The target is the ATP-dependent Clp protease adapter protein ClpS from Mesorhizobium.

Target sequence: MPPETVTKPRVKVKPKTERPKLHKVILVNDDFTPREFVVMVLRAEFRLTDDQAYRVMITAHQKGVCVVSVYPKDVAETKATRATDAGKAAGFPLMFTTEPET

Starting nanobody, numbered sequentially rather than by an antibody scheme: QVQLVESGGGLVQPGGSLRLSCAASGFTFPILSMGWYRQAPGKQRELVARFISEDITMYADSVKGRFTISGDNAKNTVYLQMNSLKPEDTAVYYCNARSRISGSSYEAYDYWGQGTQVTVSS

Folding the sequences together gives this model.
Amino acid sequence: MPPETVTKPRVKVKPKTERPKLHKVILVNDDFTPREFVVMVLRAEFRLTDDQAYRVMITAHQKGVCVVSVYPKDVAETKATRATDAGKAAGFPLMFTTEPET
Amino acid sequence: QVQLVESGGGLVQPGGSLRLSCAASGFTFPILSMGWYRQAPGKQRELVARFISEDITMYADSVKGRFTISGDNAKNTVYLQMNSLKPEDTAVYYCNARSRISGSSYEAYDYWGQGTQVTVSS
């Protein structure tokens, strides 16, 4: 004999919004973008302090790249694109990329 | 048709001030930045100032502290406030707009105005 009827109500639930995965924004070093301009973009787009922006710029110079900050994927991609476009607007090859944090 | 219309040039005494304006129209793709270049007789054209955003501007060393660039992105307009003018600032000032070539291109192209004369003389 089958068990008694299950009376659980059928609830229409929209699919759970996937939690955004965090992504790094990475400054890529180049030999042509002036240091002052790199610092200016880091402050403007990523709201770094002067000290933070300088350290990121120097690290990228020394190591080839530096992580700038971490955001949800769509925010990281938008900020990296805007920061790269600021370089293009000034005529520099400034480049920011993204990658998953983990 | 792309147009860059400069205004505000003229003759001024040393120590005086002028304000240049440039309005851009006819662009199909977004303007990335606008700026001012100048060329004195017998010299190469040089960057004076460039406006990318409220937080990102560029200046030639020779004008830092005396000139201020500002923009109104809603109107595609850039302004150059020139204070403490010197005879060395005498030149034709050209508006520049840097814009994308296509909607998906990362390459940019420079567009130029016809220029406005600034003369600083006693």

All structures and outcomes described here are computed predictions, and none has been measured.

The first design combines S33R in the binder's CDR1 with D55N in CDR2. Ser33 rests against target Ala89 and hydrogen-bonds to its backbone, while Asp55 touches target Ala44 and forms a salt bridge with Arg47. The pair ranks far lower than the starting design and cannot be placed on the target with confidence. Arginine may be too large for the serine's space, and asparagine gives up a charge pair, but the two effects are not separated.

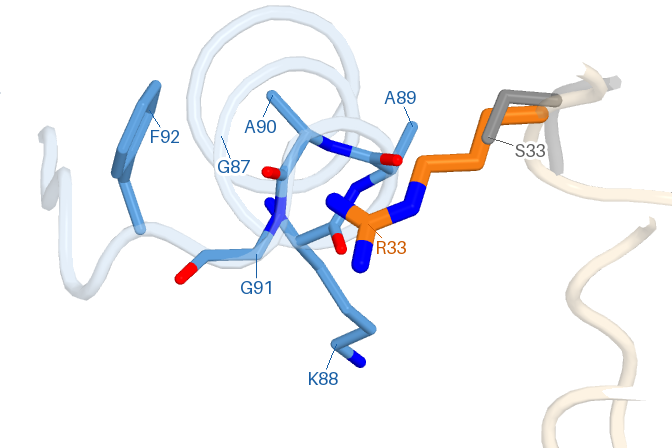
S33R laid onto the earlier pose near target Gly87 to Phe92, with the old side chain gray, the new one orange and target residues blue. In every panel, a dashed line is a polar contact in that particular model; the description keeps to bonds found in a majority of the models.

Again from the starting design, Y106R replaces a CDR3 tyrosine that lies against target Lys88 and hydrogen-bonds to it through the binder's backbone. Predicted affinity rises sharply, making this the best design so far. Arg106 keeps the hydrogen bond without the packing, and binder Ile52 gains contact with target Ala86. A positive charge may suit nearby target Asp85, although no salt bridge from Arg106 appears here.

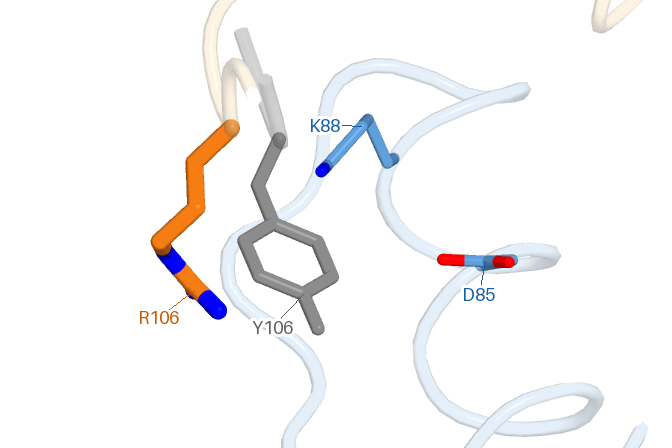
Y106R beside target Asp85 and Lys88.

With Arg106 carried forward, M58I alters a CDR2 methionine that meets target Phe37, Ala90 and Phe92. The ranking is essentially unchanged, and Met58 stays. Isoleucine keeps Phe37 and Ala90 but misses Phe92, suggesting that this last contact is dispensable.

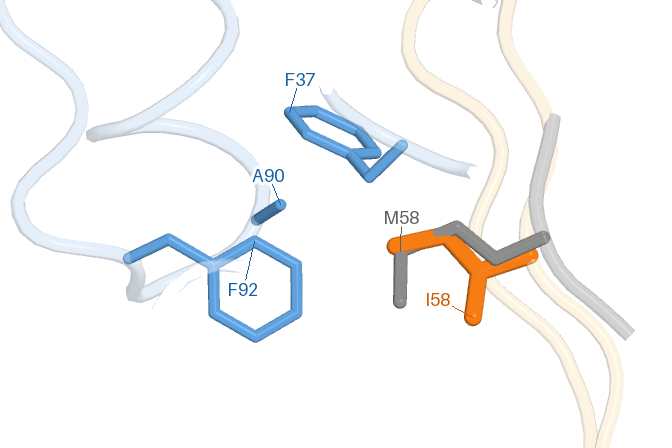
M58I with target Phe37, Ala90 and Phe92.

The next design pairs I52T with R106E. Ile52, in CDR2, sits among target Phe37, Ala86, Ala89 and Ala90, and the backbone of Arg106 bonds to target Lys88. The predicted effect is strongly negative, with no reliable binding arrangement. Threonine brings a hydroxyl into a nonpolar patch, and glutamate may be repelled by target Asp85; either could be responsible.

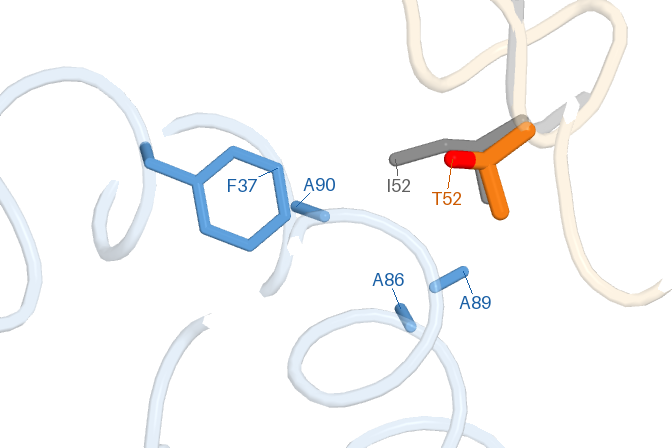
I52T overlaid on the earlier pose, among target Phe37, Ala86, Ala89 and Ala90.

L32I and I56V each exchange one aliphatic side chain for another. Leu32 in CDR1 touches target Lys88 and Ala89, while Ile56 in CDR2 lies along a target helix at Phe37, Met40, Val41 and Ala44. This design comes out far behind in the prediction, and its placement is uncertain. Branching closer to the backbone at position 32, or losing a methyl group at 56, may spoil a close fit.

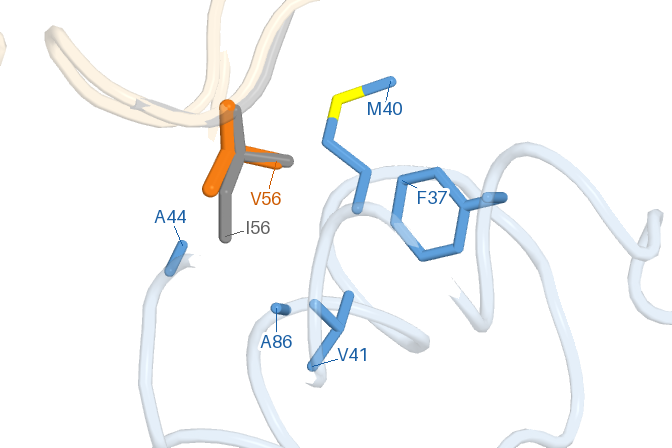
I56V laid onto the earlier pose, with target Phe37, Met40, Val41, Ala44 and Ala86.

I52L is tried together with R98K. Ile52 occupies the patch around target Phe37, and Arg98 in CDR3 rests on target Ala89 while hydrogen-bonding to the backbone of Ala89 and Ala90. Predicted affinity falls steeply, and no dependable pose emerges. Lysine keeps the charge but may not bridge backbone carbonyls as arginine's guanidinium group can, though the leucine could also contribute.

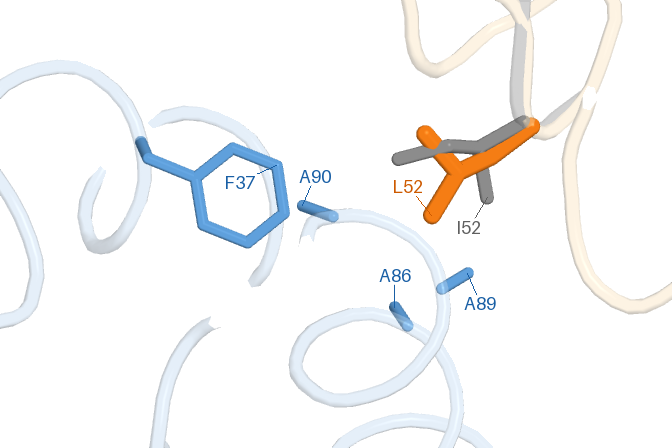
I52L superposed on the earlier pose, near target Phe37, Ala86, Ala89 and Ala90.

R50Y and S105K change residues in light contact with the target: Arg50 in CDR2 grazes its Ala89 and Ala90, and Ser105 in CDR3 grazes its Lys88. The design ranks far lower and has no well-defined placement. Such faint contacts do not explain the loss. The tyrosine might disturb neighboring binder side chains, or the lysine might be repelled by target Lys88.

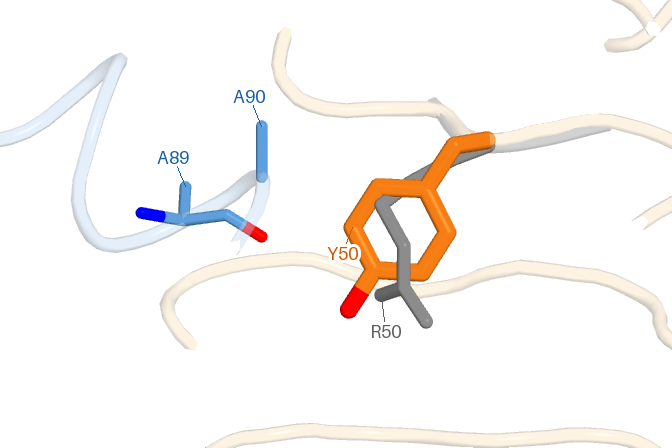
R50Y laid onto the earlier pose beside target Ala89 and Ala90.

S53T and A108V come next. Ser53 in CDR2 has no consistent contact with the target, whereas Ala108 in CDR3 leans on target Lys88. The pair comes out ahead in the prediction, and both edits join the best design so far. Thr53 likewise makes no lasting contact, and Val108 still meets Lys88. Valine may cover more of the lysine's hydrocarbon stem, or threonine may steady CDR2, but neither can be credited alone.

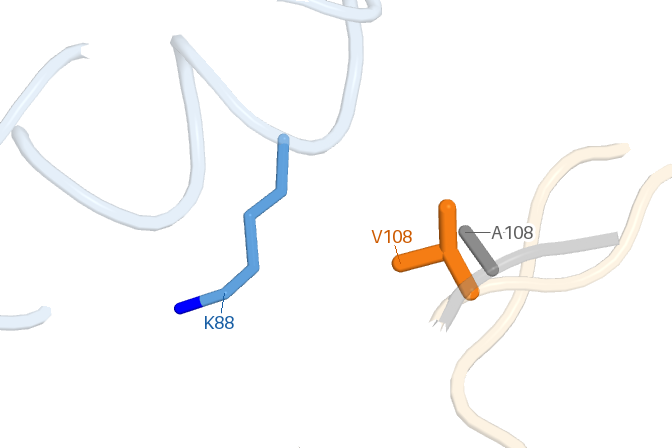
A108V next to target Lys88.

On this background, I52L is combined with R100H. Ile52 contacts target Phe37, Ala86, Ala89 and Ala90, while Arg100 in CDR3 forms a salt bridge with target Asp85, close to the like charge of Lys88. The result ranks far lower. Leu52 keeps the same partners, but His100 only brushes Asp85, and binder Leu32 and Val108 come away from Lys88. Binder Arg106 picks up a salt bridge to Asp85 and a backbone hydrogen bond to Lys88, apparently without compensating. Losing the Arg100 charge pair is a plausible cause, though it is not isolated.

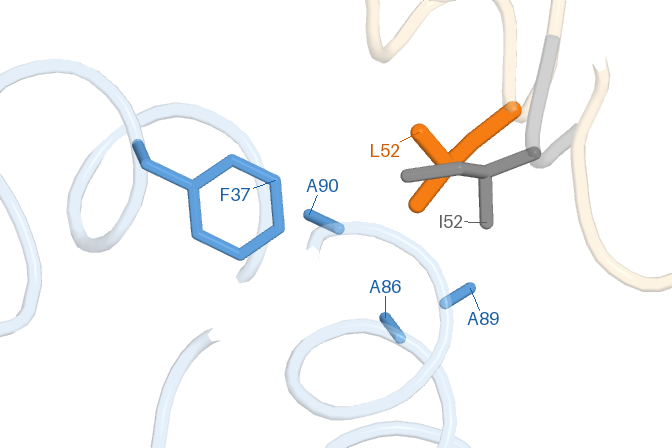
I52L with target Phe37, Ala86, Ala89 and Ala90.

R50H alone replaces the binder arginine that skims target Ala89 and Ala90. The predicted effect is large and negative, and the complex cannot be modelled confidently. Arg50 thus matters more than its contacts suggest, perhaps through its charge or by supporting adjacent binder residues.

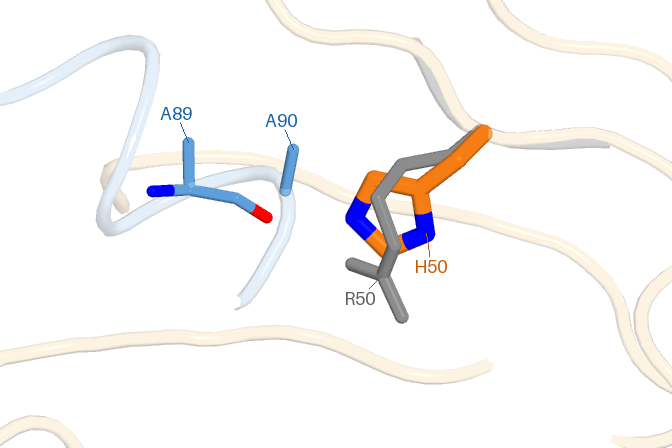
R50H overlaid on the earlier pose near target Ala89 and Ala90.

R98W puts an indole ring in place of the binder arginine that bonds to the backbone of target Ala89 and Ala90. The design falls far behind in the prediction. The nanobody adopts a different pose, with Trp98 against target Glu36 and Met40. Tryptophan probably cannot reproduce the hydrogen bonds that help set the original orientation.

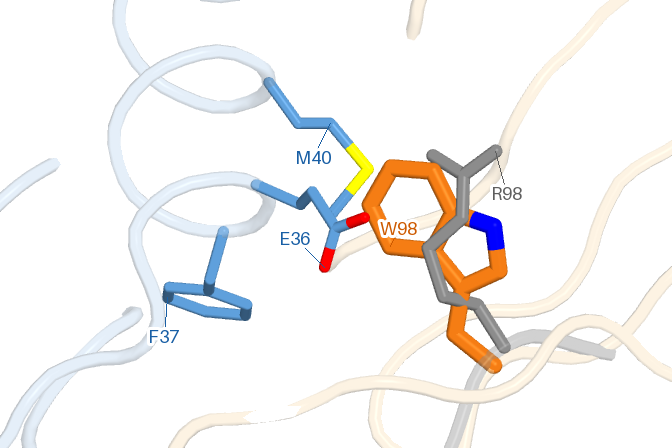
R98W with the old binder laid onto the new pose, near target Glu36, Phe37 and Met40.

R98E reverses the charge of the same arginine, the partner of target Ala89 and Ala90. Predicted affinity falls greatly, with no trustworthy pose. Glutamate cannot donate hydrogen bonds to backbone carbonyls. Taken with the lysine and tryptophan designs, this points to a need for arginine's particular reach and arrangement of donors.

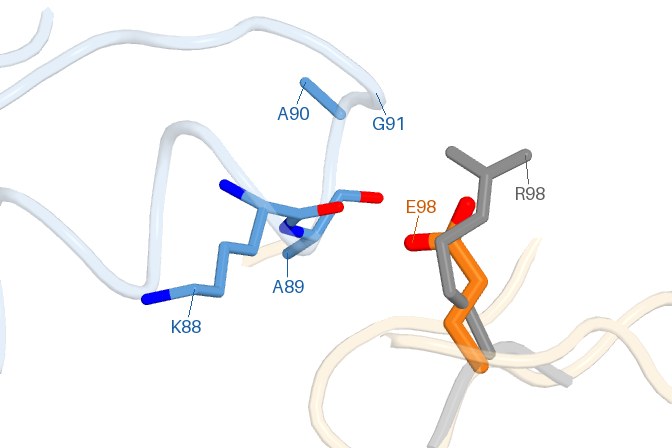
R98E laid onto the earlier pose beside target Lys88, Ala89, Ala90 and Gly91.

S33N exchanges a hydroxyl for an amide where the binder touches target Ala89 and bonds to its backbone. It ranks far below the best design so far, and its position on the target is unresolved. Asparagine can also form hydrogen bonds, so the likely problem is size or geometry, consistent with the earlier design containing Arg33.

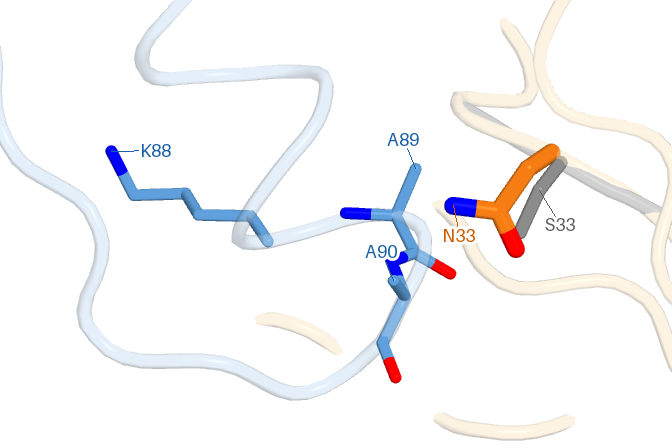
S33N superposed on the earlier pose, with target Lys88, Ala89 and Ala90.

M58F introduces an aromatic ring where the binder's methionine meets target Phe37, Ala90 and Phe92. The predicted effect is strongly negative. Phe58 retains only a glancing contact with Phe37. Since isoleucine is tolerated here, the site seems to accept aliphatic shapes while fitting a broad, rigid ring poorly.

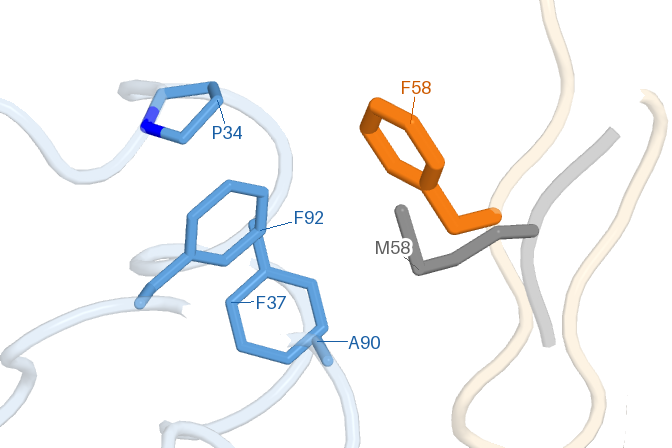
M58F among target Pro34, Phe37, Ala90 and Phe92.

L32M is paired with T57Y. Leu32 lies against target Lys88 and Ala89, and Thr57 in CDR2 scarcely reaches target Met40. Predicted affinity rises, and both edits are carried forward. Met32 now touches target Asp85 and Ala89, and Tyr57 settles onto Met40, while binder Ile52 loses target Ala86 and binder Val108 loses target Lys88. Fuller coverage of Met40 may account for the gain, but the flexible Met32 could share in it.

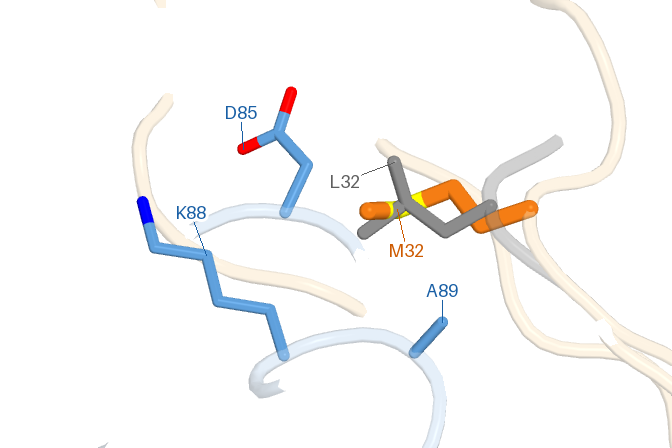
L32M with target Asp85, Lys88 and Ala89.

R50I substitutes a branched nonpolar residue for the binder arginine at the fringe of target Ala89 and Ala90. Against the updated best design so far, it ranks far lower. Ile50 does make contact with Ala89, but the pose shifts and binder Ile56 loses target Met40. As with tyrosine and histidine here, the result fits an indirect role for Arg50 in positioning the binder.

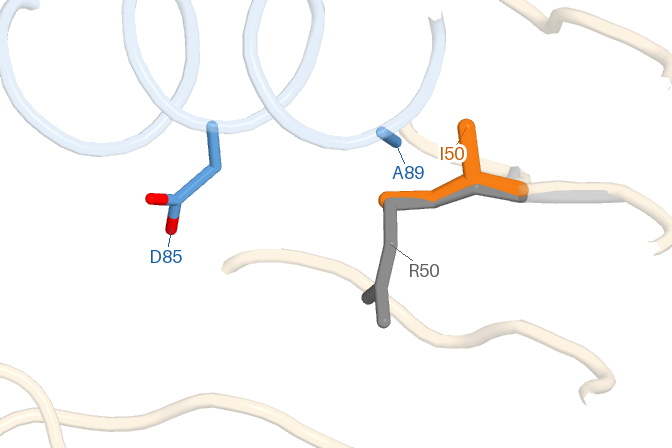
R50I with the old binder laid onto the new pose, near target Asp85 and Ala89.

Y57Q replaces the binder ring lying on target Met40 with a flexible polar side chain. The design comes out far behind in the prediction. Gln57 hardly meets Met40, although binder Ile52 regains target Ala86. This supports the inference that tyrosine packing against the methionine is valuable.

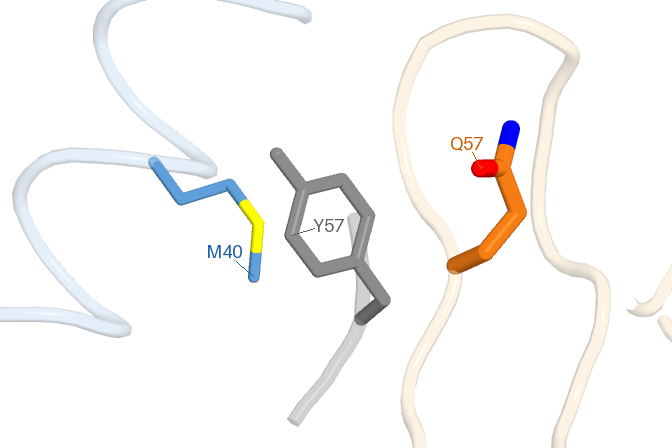
Y57Q beside target Met40.

I52V removes a methyl group from the binder residue that now contacts target Phe37, Ala89 and Ala90. Predicted affinity falls. Val52 touches Ala86 and Ala89 instead, and target Ala90 gains contact with binder Arg50 while losing binder Met58. Valine appears too short to span the gap to Phe37.

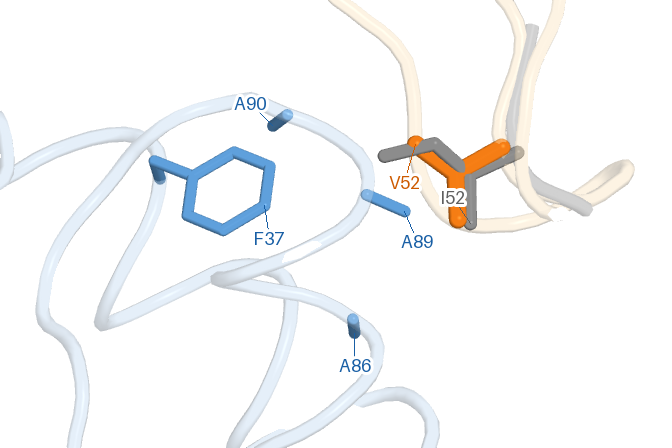
I52V among target Phe37, Ala86, Ala89 and Ala90.

Y57S places a small hydroxyl-bearing residue where the binder's tyrosine covers target Met40. It ranks lower, so Tyr57 stays. Ser57 only grazes Met40, and binder Met32 gains contact with target Lys88. Lost ring packing is again the likely cause, though the contacts do not clearly explain why serine costs less than glutamine.

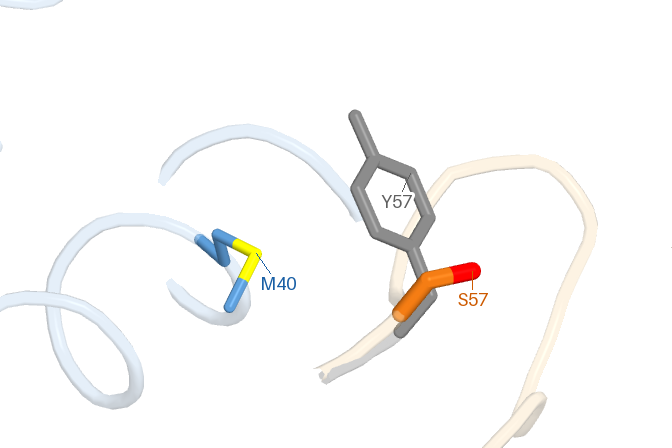
Y57S next to target Met40.

The best design overall carries L32M, S53T, T57Y, Y106R and A108V. It ranks far higher than the starting nanobody, and its interface is predicted with confidence.

Final sequence: QVQLVESGGGLVQPGGSLRLSCAASGFTFPIMSMGWYRQAPGKQRELVARFITEDIYMYADSVKGRFTISGDNAKNTVYLQMNSLKPEDTAVYYCNARSRISGSSREVYDYWGQGTQVTVSS

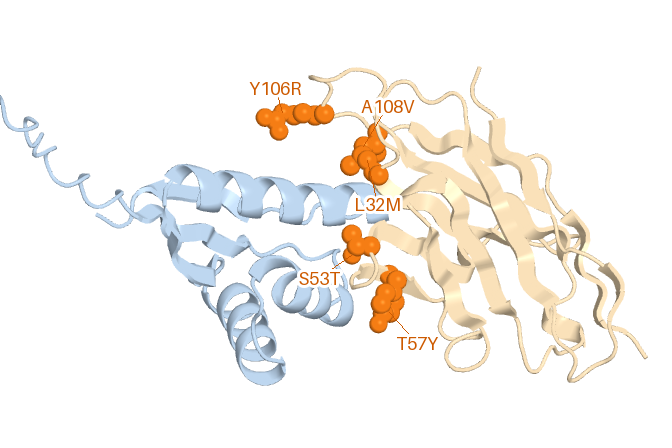
The final complex, with the target pale blue, the binder pale orange and the side chains that differ from the start as orange spheres.

Against this target, the predictions favor a binder that combines hydrogen bonds to the helix end at target Ala89 and Ala90 with closely fitted nonpolar packing. The hydrogen bonds come from a small serine at binder position 33 and an arginine at 98. The packing comes from binder Ile52, Ile56 and methionine or isoleucine at 58, all gathered around target Phe37, with binder Tyr57 covering target Met40 and binder Met32 lying against target Asp85 and Ala89.

Positive side chains are favored around this core. Binder Arg100 pairs with target Asp85, and framework Lys64, which is never varied, pairs with target Glu36. Arginine is also preferred at binder positions 50 and 106, although neither is among the main contacts of the final complex. Binder Thr53 and Val108 are supported only as a pair.

The predictions argue against enlarging binder Ser33, replacing Arg50 or Arg98, shortening Ile52, putting phenylalanine at 58, or trading the ring at 57 for a smaller polar group. Designs that shorten Ile56, replace Arg100 or put an acid at 106 also rank far lower, though each includes another edit. Even chemically conservative edits can lower predicted affinity here, so side-chain length and shape deserve as much attention as polarity.